Biochemist: What surface does this nanobody cover on its target, the universal stress protein UspA from Clostridium?

Structural biologist: Two helical stretches, where aromatic and aliphatic side chains lie beside a few charged ones. Every structure and binding effect here is computed rather than measured.

Biochemist: The target sequence is: MQQSIILVCITNQVDGEKLIKEGYCMADKGNLKLKILNIQNSKQSKNIKDTRLEYLFGVCKFLNVDMQVYWGNNFSDIVIDYINRNKIKQLLLGRIPKSEQDNFISKIQETFPSIQVFIQN

The starting nanobody is: EVKLVESGGGLVQPGGSLRLSCAASGSTSRIFTMGWYRQTPGKQRDLVADINPFGSTNYGDSVKGRFTISRDNTKNTVYLQMNSLKPEDTAVYYCYGRNFLDNEYWGQGTQVTVSS

Predicted complex (target, then binder):
């Protein structure tokens, strides 16, 4: 049977672990499949001993949840392509500045009018 | 269902050491945070120490530098090494677990008594 899918989008601007936790809780309550998309700004986001990405991979592995990492600068296009390829019905986003958030959400909803968009509390 | 079983408590002289163990068994809902709380009669349970699967720890102020928490993820077991024990460390020590959804699990407790 095909479960409906909730997508969690993570960037370095948000608390990735908190966002994964919120998405995991929503997926459990709603009997949804959880997918994680982590978008890194270009290929140079690497800190010695301190990389958030390595930690988030550990969390996802612990939860048996797959996280796909994409390096790129066009966040909207990356997410739109992912939503389309994976038939995403629900989207969970972190909080970012209101104008950026509204612009992004408008783009997504224009392309996918029936998608449900949630913002991290 | 997750079951937490403590061992290693007992009576020890001031300045002595004890090592507590707690094994998680039953449903494998993967306990994210594991640790120890302690309680004296008439008081709330206080954090002694906890640890996540990646080795990140928190300690209560009164035990820092004397107690060390560690974890074996393959055995779903947490350990508390208690050194330089004082009479004020006398308490019931409860194993504690919390999964990623914040469901909490408690052991039955093991008595630690530090007395001359």
């Amino acid at each position: 049977m095909q479960q409906s899918i909730i997508l969690v989008c993570i960037t370095n601007q948000v608390d990735g672990e908190k966002l994964i936790k919120e998405g995991y809780c929503m997926a459990d309550k709603g009997n949804l499949k959880l997918k994680i998309l982590n978008i890194q700004n270009s290929k140079q986001s690497k800190n010695i001993k301190d990389t958030r990405l390595e930690y988030l991979f550990g969390v996802c592995k612990f939860l048996n949840v797959d996280m796909q990492v994409y390096w790129g600068n066009n966040f909207s296009d990356i997410v739109i392509d992912y939503i389309n390829r994976n038939k995403i019905k629900q989207l969970l986003l972190g909080r970012i500045p209101k104008s950026e958030q509204d612009n992004f959400i408008s783009k997504i909803q224009e392309t996918f009018p029936s998608i449900q968009v949630f913002i991290q509390n | 269902e997750v079951k937490l079983v403590e061992s290693g408590g007992g009576l020890v002289q001031p300045g002595g050491s004890l090592r507590l163990s707690c094994a998680a068994s039953g449903s494998t809902s993967r306990i994210f945070t594991m640790g120890w709380y302690r309680q004296t009669p008439g008081k709330q349970r206080d954090l002694v120490a906890d640890i996540n699967p990646f080795g990140s720890t928190n300690y209560g102020d009164s035990v820092k530098g004397r107690f060390t928490i560690s974890r074996d993820n393959t055995k779903n077991t947490v350990y508390l090494q208690m050194n330089s024990l004082k009479p004020e460390d006398t308490a019931v020590y409860y194993c504690y677990g919390r999964n990623f959804l914040d469901n909490e699990y408690w052991g039955q407790g093991t008595q630690v008594t530090v007395s001359s």

Numbering sequentially along each chain, rather than by an antibody scheme, what touches what?

Structural biologist: The binder's Arg30 and Phe32 in CDR1 and Pro53 in CDR2 surround the target's Phe62, with Arg30 also hydrogen-bonding to its backbone. The binder's Phe54 covers the neighbouring stretch of that helix. In CDR3, Phe100 bridges both helical stretches, Leu101 rests against the target's Tyr24 and Cys25, and Asp102 pairs with the target's Lys21. Each variant mutates the parent, the best nanobody so far.

Biochemist: What happens with p.Ile31Pro, p.Phe32Leu and p.Asp102Gln together?

Structural biologist: The variant underperforms in silico, and no reliable binding mode emerges. It alters two CDR1 residues near the target's Phe62 and removes the charge that pairs with the target's Lys21. Any of these could be responsible, and the parent stays.

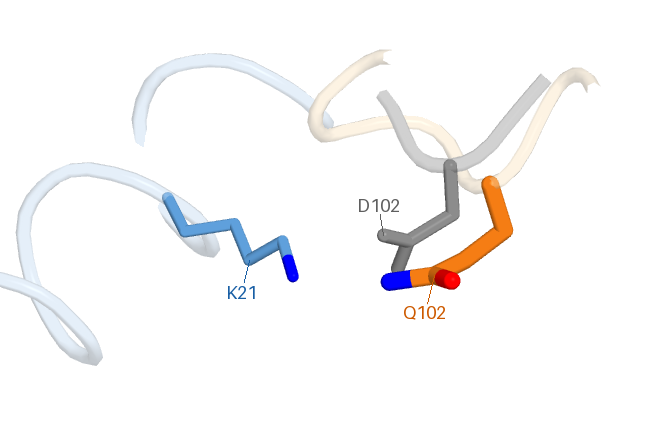
Close-up of p.Asp102Gln overlaid on the parent's pose near target Lys21, with the old side chain gray, the new one orange and target residues blue. Throughout, dashed lines are the polar contacts of just the one model drawn; the discussion ignores those that don't recur across predictions.

Biochemist: And p.Phe54Leu with p.Asp102Gly and p.Glu104Asp?

Structural biologist: That combination is predicted to be harmless, with no gain to justify replacing the parent. Leu54 keeps the target's Tyr55 and Gly58 but loses Val59, and position 104 makes no lasting contact either way. Gly102 gives up the salt bridge to the target's Lys21, but the binder's Arg98 also stops crowding that lysine, so relief of repulsion may offset the loss.

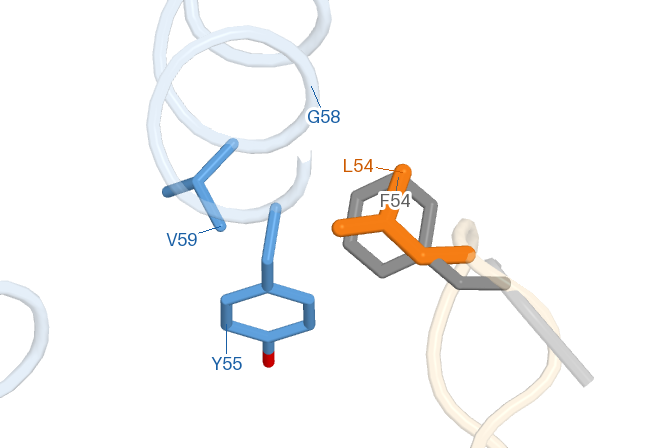
Close-up of p.Phe54Leu with target Tyr55, Gly58 and Val59.

Biochemist: What does p.Phe32Leu do alone?

Structural biologist: It is expected to reduce affinity. The parent's Phe32 lies against the target's Phe62, whereas the leucine variant has no dependable placement. Leucine is still hydrophobic, so the ring's size or flat face probably matters.

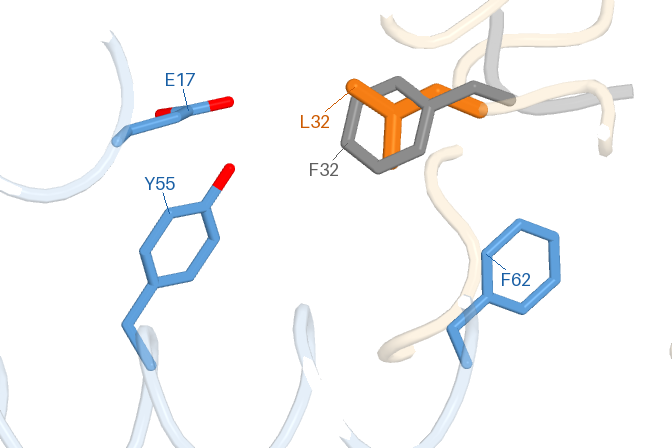
Close-up of p.Phe32Leu with target Glu17, Tyr55 and Phe62.

Biochemist: And p.Phe32Pro, at the same CDR1 position?

Structural biologist: The predicted effect is negative, with the complex again uncertain. Proline removes the aromatic partner of the target's Phe62 and restricts the backbone, which could reshape the loop. Phe32 stays.

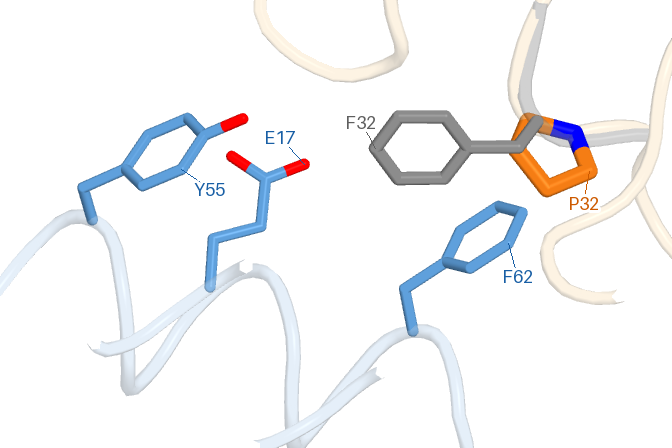
Close-up of p.Phe32Pro overlaid on the parent's pose, with target Glu17, Tyr55 and Phe62.

Biochemist: In CDR2, how does p.Phe54His fare?

Structural biologist: It is predicted to be harmful and yields no trustworthy pose. Phe54 covers the target's Tyr55, Gly58 and Val59, a largely nonpolar patch. Histidine keeps a ring, but its nitrogens may be costly to bury there.

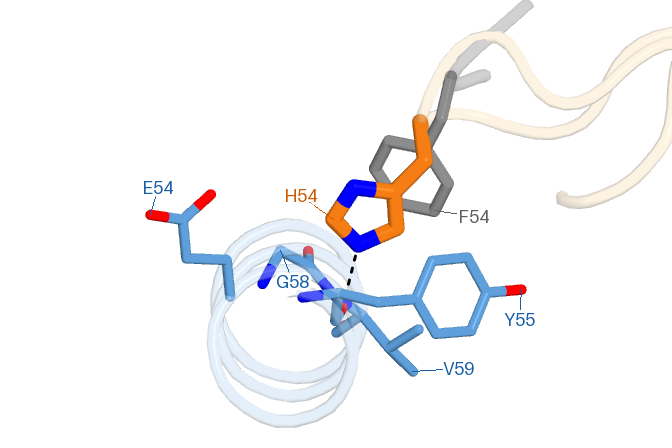
Close-up of p.Phe54His with target Glu54, Tyr55, Gly58 and Val59.

Biochemist: What about p.Phe54Asn?

Structural biologist: This also underperforms in silico, without a settled pose, so the parent is unchanged. A small amide offers little nonpolar surface to the target's Tyr55 and Val59. Together with histidine, it suggests that this patch disfavors polar groups.

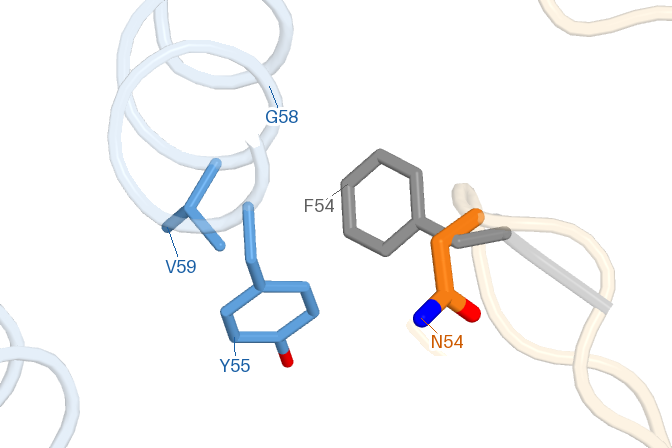
Close-up of p.Phe54Asn with target Tyr55, Gly58 and Val59.

Biochemist: Suppose we combine p.Asn52Phe, p.Phe54Leu and p.Phe100Tyr.

Structural biologist: The set is expected to reduce affinity and is dropped. Asn52, which only grazes the target's Tyr55, becomes bulky, Phe54 shrinks, and the ring touching the target's Glu17, Ile20, Lys21, Tyr24, Val59 and Leu63 gains a hydroxyl. With no credible complex, I cannot separate their effects.

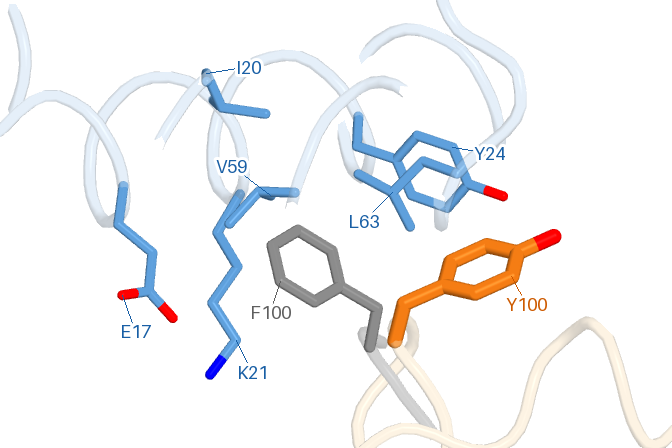
Close-up of p.Phe100Tyr overlaid on the parent's pose, with target Ile20, Lys21, Tyr24, Val59 and Leu63.

Biochemist: Back in CDR1, what does p.Ile31Leu do?

Structural biologist: It outperforms the parent in silico and takes its place. Both side chains merely brush the target's Phe62, so the contacts do not explain the gain. Moving the branch away from the backbone might suit the loop's shape.

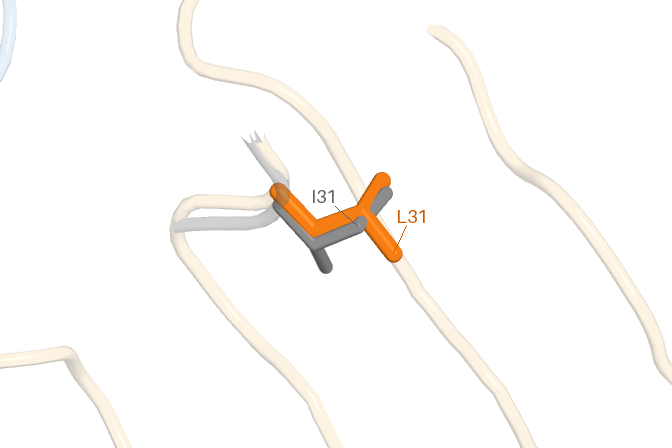
Close-up of p.Ile31Leu, with no target residue near enough to be drawn.

Biochemist: And p.Leu31Trp?

Structural biologist: The predicted effect is strongly negative, and the binder's placement becomes uncertain. Leu31 hardly reaches the target's Phe62, but a large indole may crowd that helix or disturb the binder's Arg30 and Phe32 on either side. Leucine is retained.

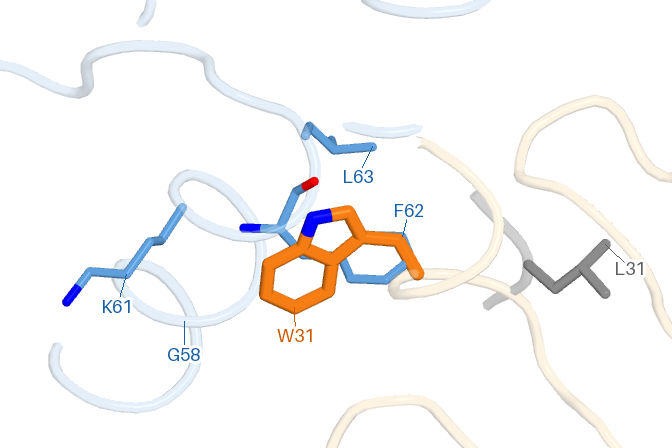
Close-up of p.Leu31Trp overlaid on the parent's pose, with target Gly58, Lys61, Phe62 and Leu63.

Biochemist: How do p.Thr33Ile, p.Asn52Asp and p.Phe100Tyr fare together?

Structural biologist: They are predicted to be helpful, and all three enter the parent. Position 33 has no persistent target contact before or after, and position 52 loses its faint touch on the target's Tyr55. Tyr100 keeps the target's Lys21, Tyr24, Val59 and Leu63 but lets go of Ile20. The binder's Arg98 is no longer close to Lys21, which may ease repulsion, though no single mutation can take the credit.

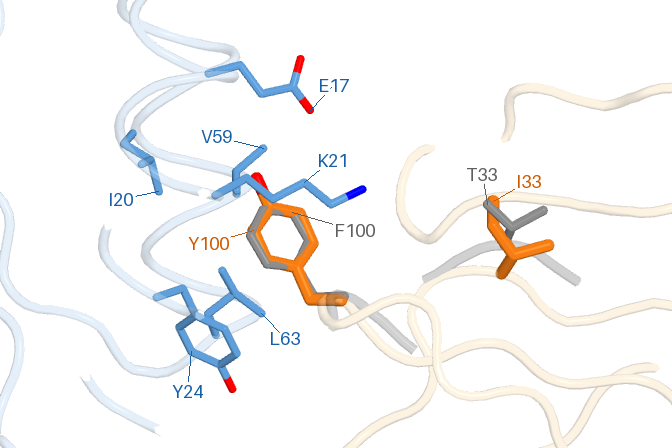
Close-up of p.Phe100Tyr and p.Thr33Ile with target Ile20, Lys21, Tyr24, Val59 and Leu63.

Biochemist: In CDR3, what is the effect of p.Asp102Glu?

Structural biologist: It is expected to reduce affinity, so aspartate stays. Both acids form the salt bridge with the target's Lys21, leaving the difference unexplained by contacts. Glutamate's extra methylene may add flexibility that is costly to fix in place.

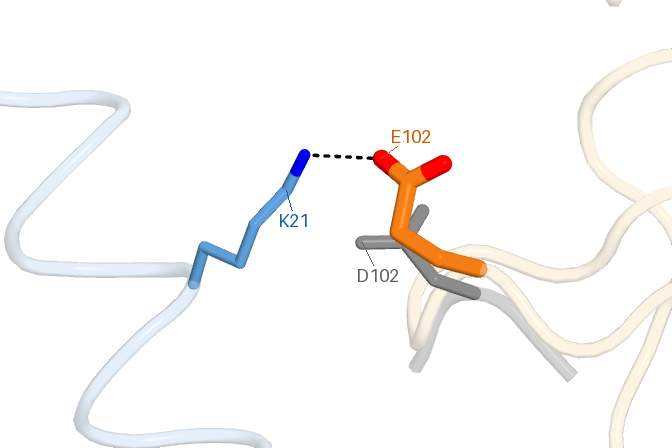
Close-up of p.Asp102Glu with target Lys21.

Biochemist: What about p.Arg30Trp, p.Leu101Gly and p.Asp102Trp?

Structural biologist: That variant underperforms badly in silico and has no convincing pose. Arg30's contact with the target's Phe62, Leu101's packing against its Tyr24, Cys25 and Asp28, and Asp102's bridge to its Lys21 are all disturbed at once. I cannot say which matters most.

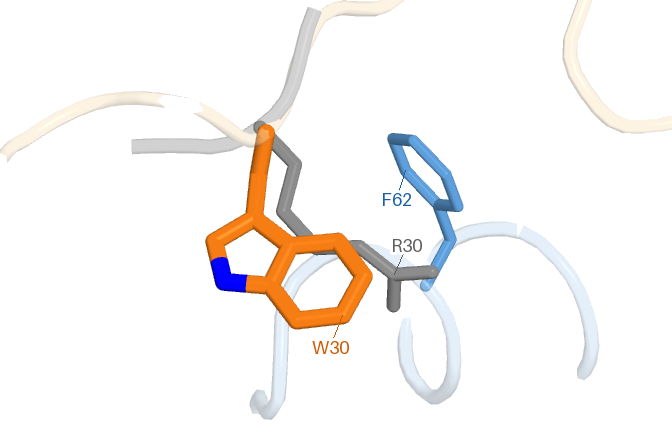
Close-up of p.Arg30Trp overlaid on the parent's pose, with target Phe62.

Biochemist: And p.Asp102Gly by itself?

Structural biologist: It is predicted to be very harmful, leaving no well-defined complex. Glycine removes the partner of the target's Lys21 and may loosen CDR3. It was tolerated earlier alongside other mutations, so context matters. Perhaps this parent, already free of the repulsion involving its Arg98, has nothing to gain in exchange.

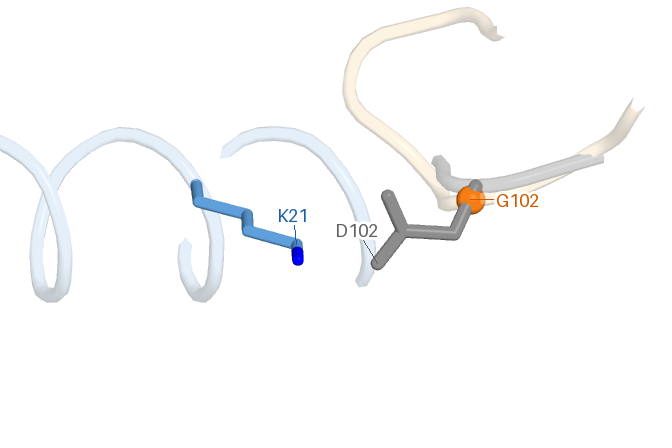
Close-up of p.Asp102Gly with target Lys21.

Biochemist: What does p.Tyr100Gly do?

Structural biologist: Affinity is expected to fall sharply, and the binding mode is unresolved. The parent's Tyr100 spans the target's Lys21 and Tyr24 on one stretch and Val59 and Leu63 on the other. Glycine presumably leaves that central space empty.

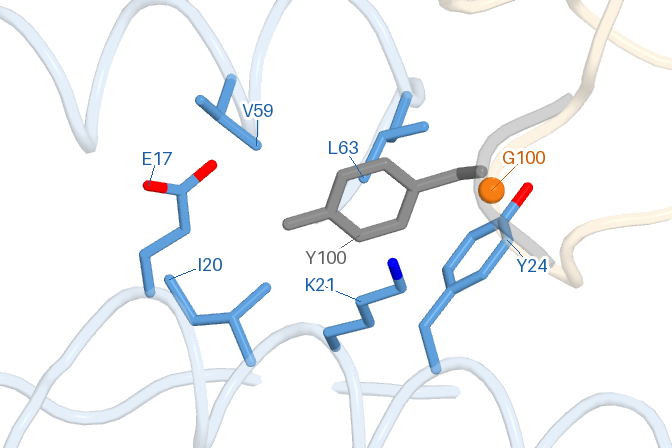
Close-up of p.Tyr100Gly overlaid on the parent's pose, with target Lys21, Tyr24, Val59 and Leu63.

Biochemist: Consider p.Thr28Ile, p.Ile33Glu and p.Tyr100Phe.

Structural biologist: Their predicted effect is strongly negative, and the parent stands. Phe100 adds contacts with the target's Glu17 and Ile20, but the binder's Arg98 again approaches the target's Lys21, and Leu101 loses the target's Asp28. Positions 28 and 33 of the binder make no sustained contact, though a charge at 33 might unsettle the loops. More packing at one position does not guarantee a better prediction.

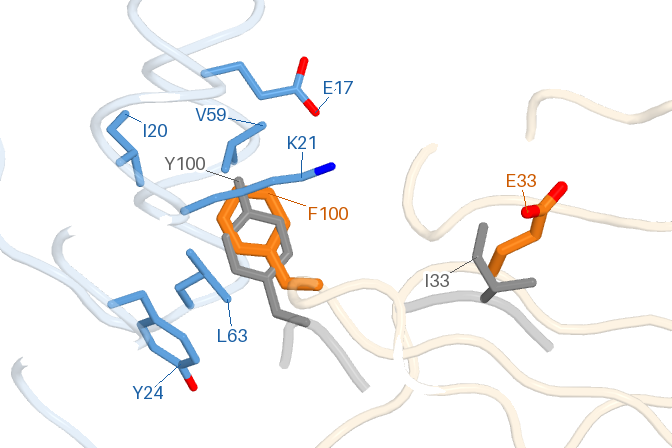
Close-up of p.Tyr100Phe and p.Ile33Glu with target Glu17, Ile20, Lys21, Tyr24, Val59 and Leu63.

Biochemist: How about p.Leu31Lys, p.Pro53Ala and p.Phe54Leu?

Structural biologist: The variant underperforms by a wide margin in silico, with no reliable placement. It puts a charge near the target's Phe62, removes the rigid proline that leans on that ring, and trims the cover over the target's Tyr55, Gly58 and Val59. Leu54 was tolerated in one earlier combination, so suspicion falls more on the other two, without proof.

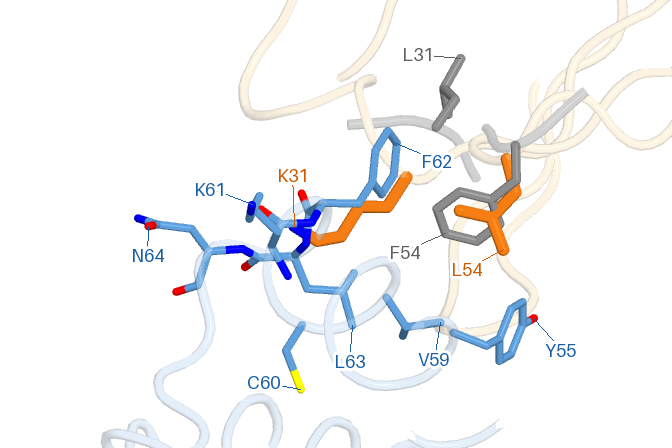
Close-up of p.Phe54Leu and p.Leu31Lys overlaid on the parent's pose, with target Tyr55, Val59, Lys61 and Phe62.

Biochemist: And p.Tyr100Glu?

Structural biologist: It is predicted to be highly harmful, and no dependable complex forms. An acid might seem a match for the target's Lys21, but tyrosine also contacts the target's Tyr24, Val59 and Leu63. Losing the ring and burying a charge among them probably costs more than any attraction returns. Tyr100 stays.

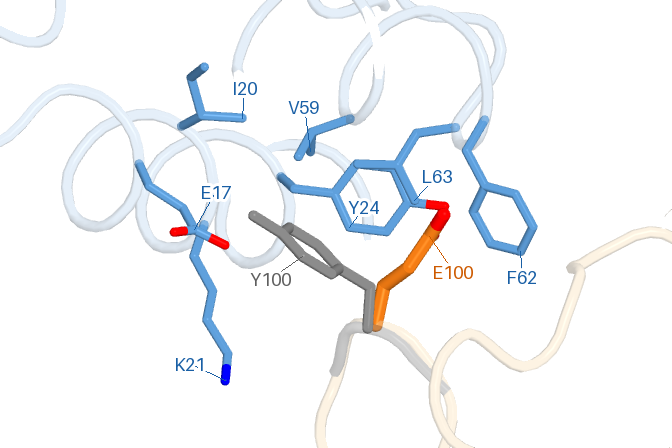
Close-up of p.Tyr100Glu overlaid on the parent's pose, with target Lys21, Tyr24, Val59 and Leu63.

Biochemist: What comes of p.Arg30Met, p.Phe32Val and p.Pro53Trp?

Structural biologist: They are expected to reduce affinity greatly and are not kept. All three original residues touch the target's Phe62, and the variant's pose is uncertain. Valine's effect would fit the earlier losses on replacing Phe32, but the other mutations may contribute too.

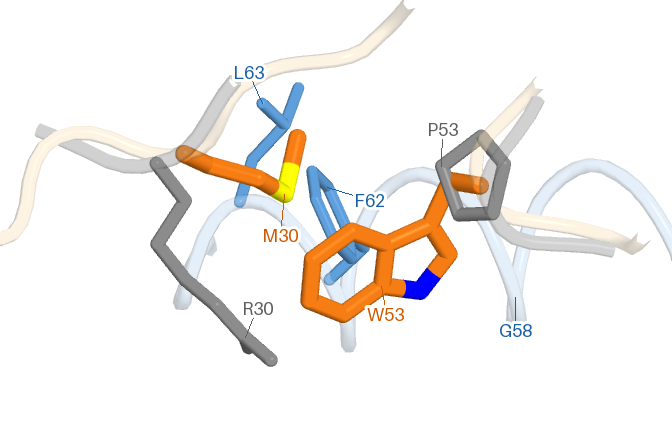
Close-up of p.Arg30Met and p.Pro53Trp overlaid on the parent's pose, with target Gly58, Phe62 and Leu63.

Biochemist: In CDR2, how does p.Phe54Ile fare?

Structural biologist: It is expected to enhance affinity and becomes the parent. Isoleucine covers the target's Tyr55, Gly58 and Val59, just as phenylalanine does. The binder's Asp52 now touches Tyr55 and hydrogen-bonds to it, while Tyr100 loses Val59. The more compact hydrophobic side chain may let CDR2 settle closer to the helix.

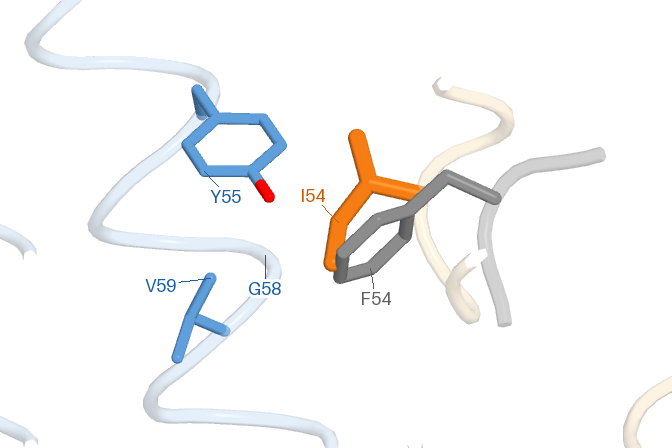
Close-up of p.Phe54Ile with target Tyr55, Gly58 and Val59.

Biochemist: Which design is best overall?

Structural biologist: That one, carrying p.Ile31Leu, p.Thr33Ile, p.Asn52Asp, p.Phe54Ile and p.Phe100Tyr. It far outperforms the starting nanobody in silico, although confidence in its interface is only moderate.

Its sequence is: EVKLVESGGGLVQPGGSLRLSCAASGSTSRLFIMGWYRQTPGKQRDLVADIDPIGSTNYGDSVKGRFTISRDNTKNTVYLQMNSLKPEDTAVYYCYGRNYLDNEYWGQGTQVTVSS

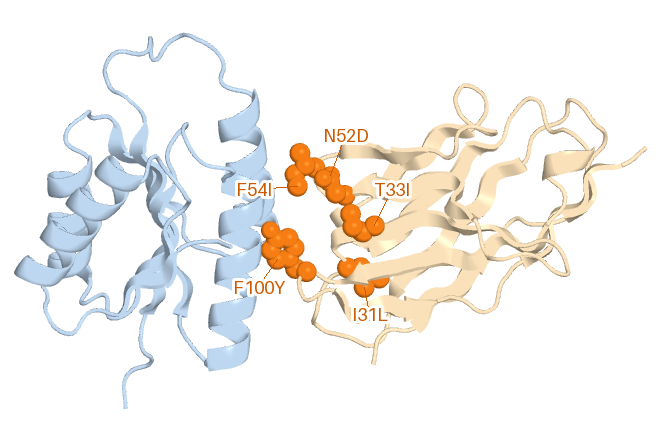
The whole final complex, with the target pale blue, the binder pale orange and side chains that differ from the start as orange spheres.

Biochemist: So what does this target want from a binder?

Structural biologist: The predictions favor enclosing the target's Phe62 with the binder's Arg30, Phe32 and Pro53, joined in the final model by framework Asn73. Phe32, which now also reaches the target's Val59, has the clearest case for staying aromatic. Position 31 does best with leucine. The target's Tyr55, Gly58 and Val59 suit a hydrophobic residue at binder position 54, preferably isoleucine, with Asp52 hydrogen-bonding alongside.

In CDR3, they favor an aromatic ring at 100 against the target's Lys21, Tyr24 and Leu63, and the short acid Asp102 facing Lys21. Leu101 supplies nonpolar cover for the target's Tyr24 and Cys25, though it is never varied alone. They argue against tryptophan at 31, leucine or proline at 32, polar residues at 54, glycine or glutamate at 100 or, in the later parent, at 102, and probably against letting the binder's Arg98 crowd the target's Lys21.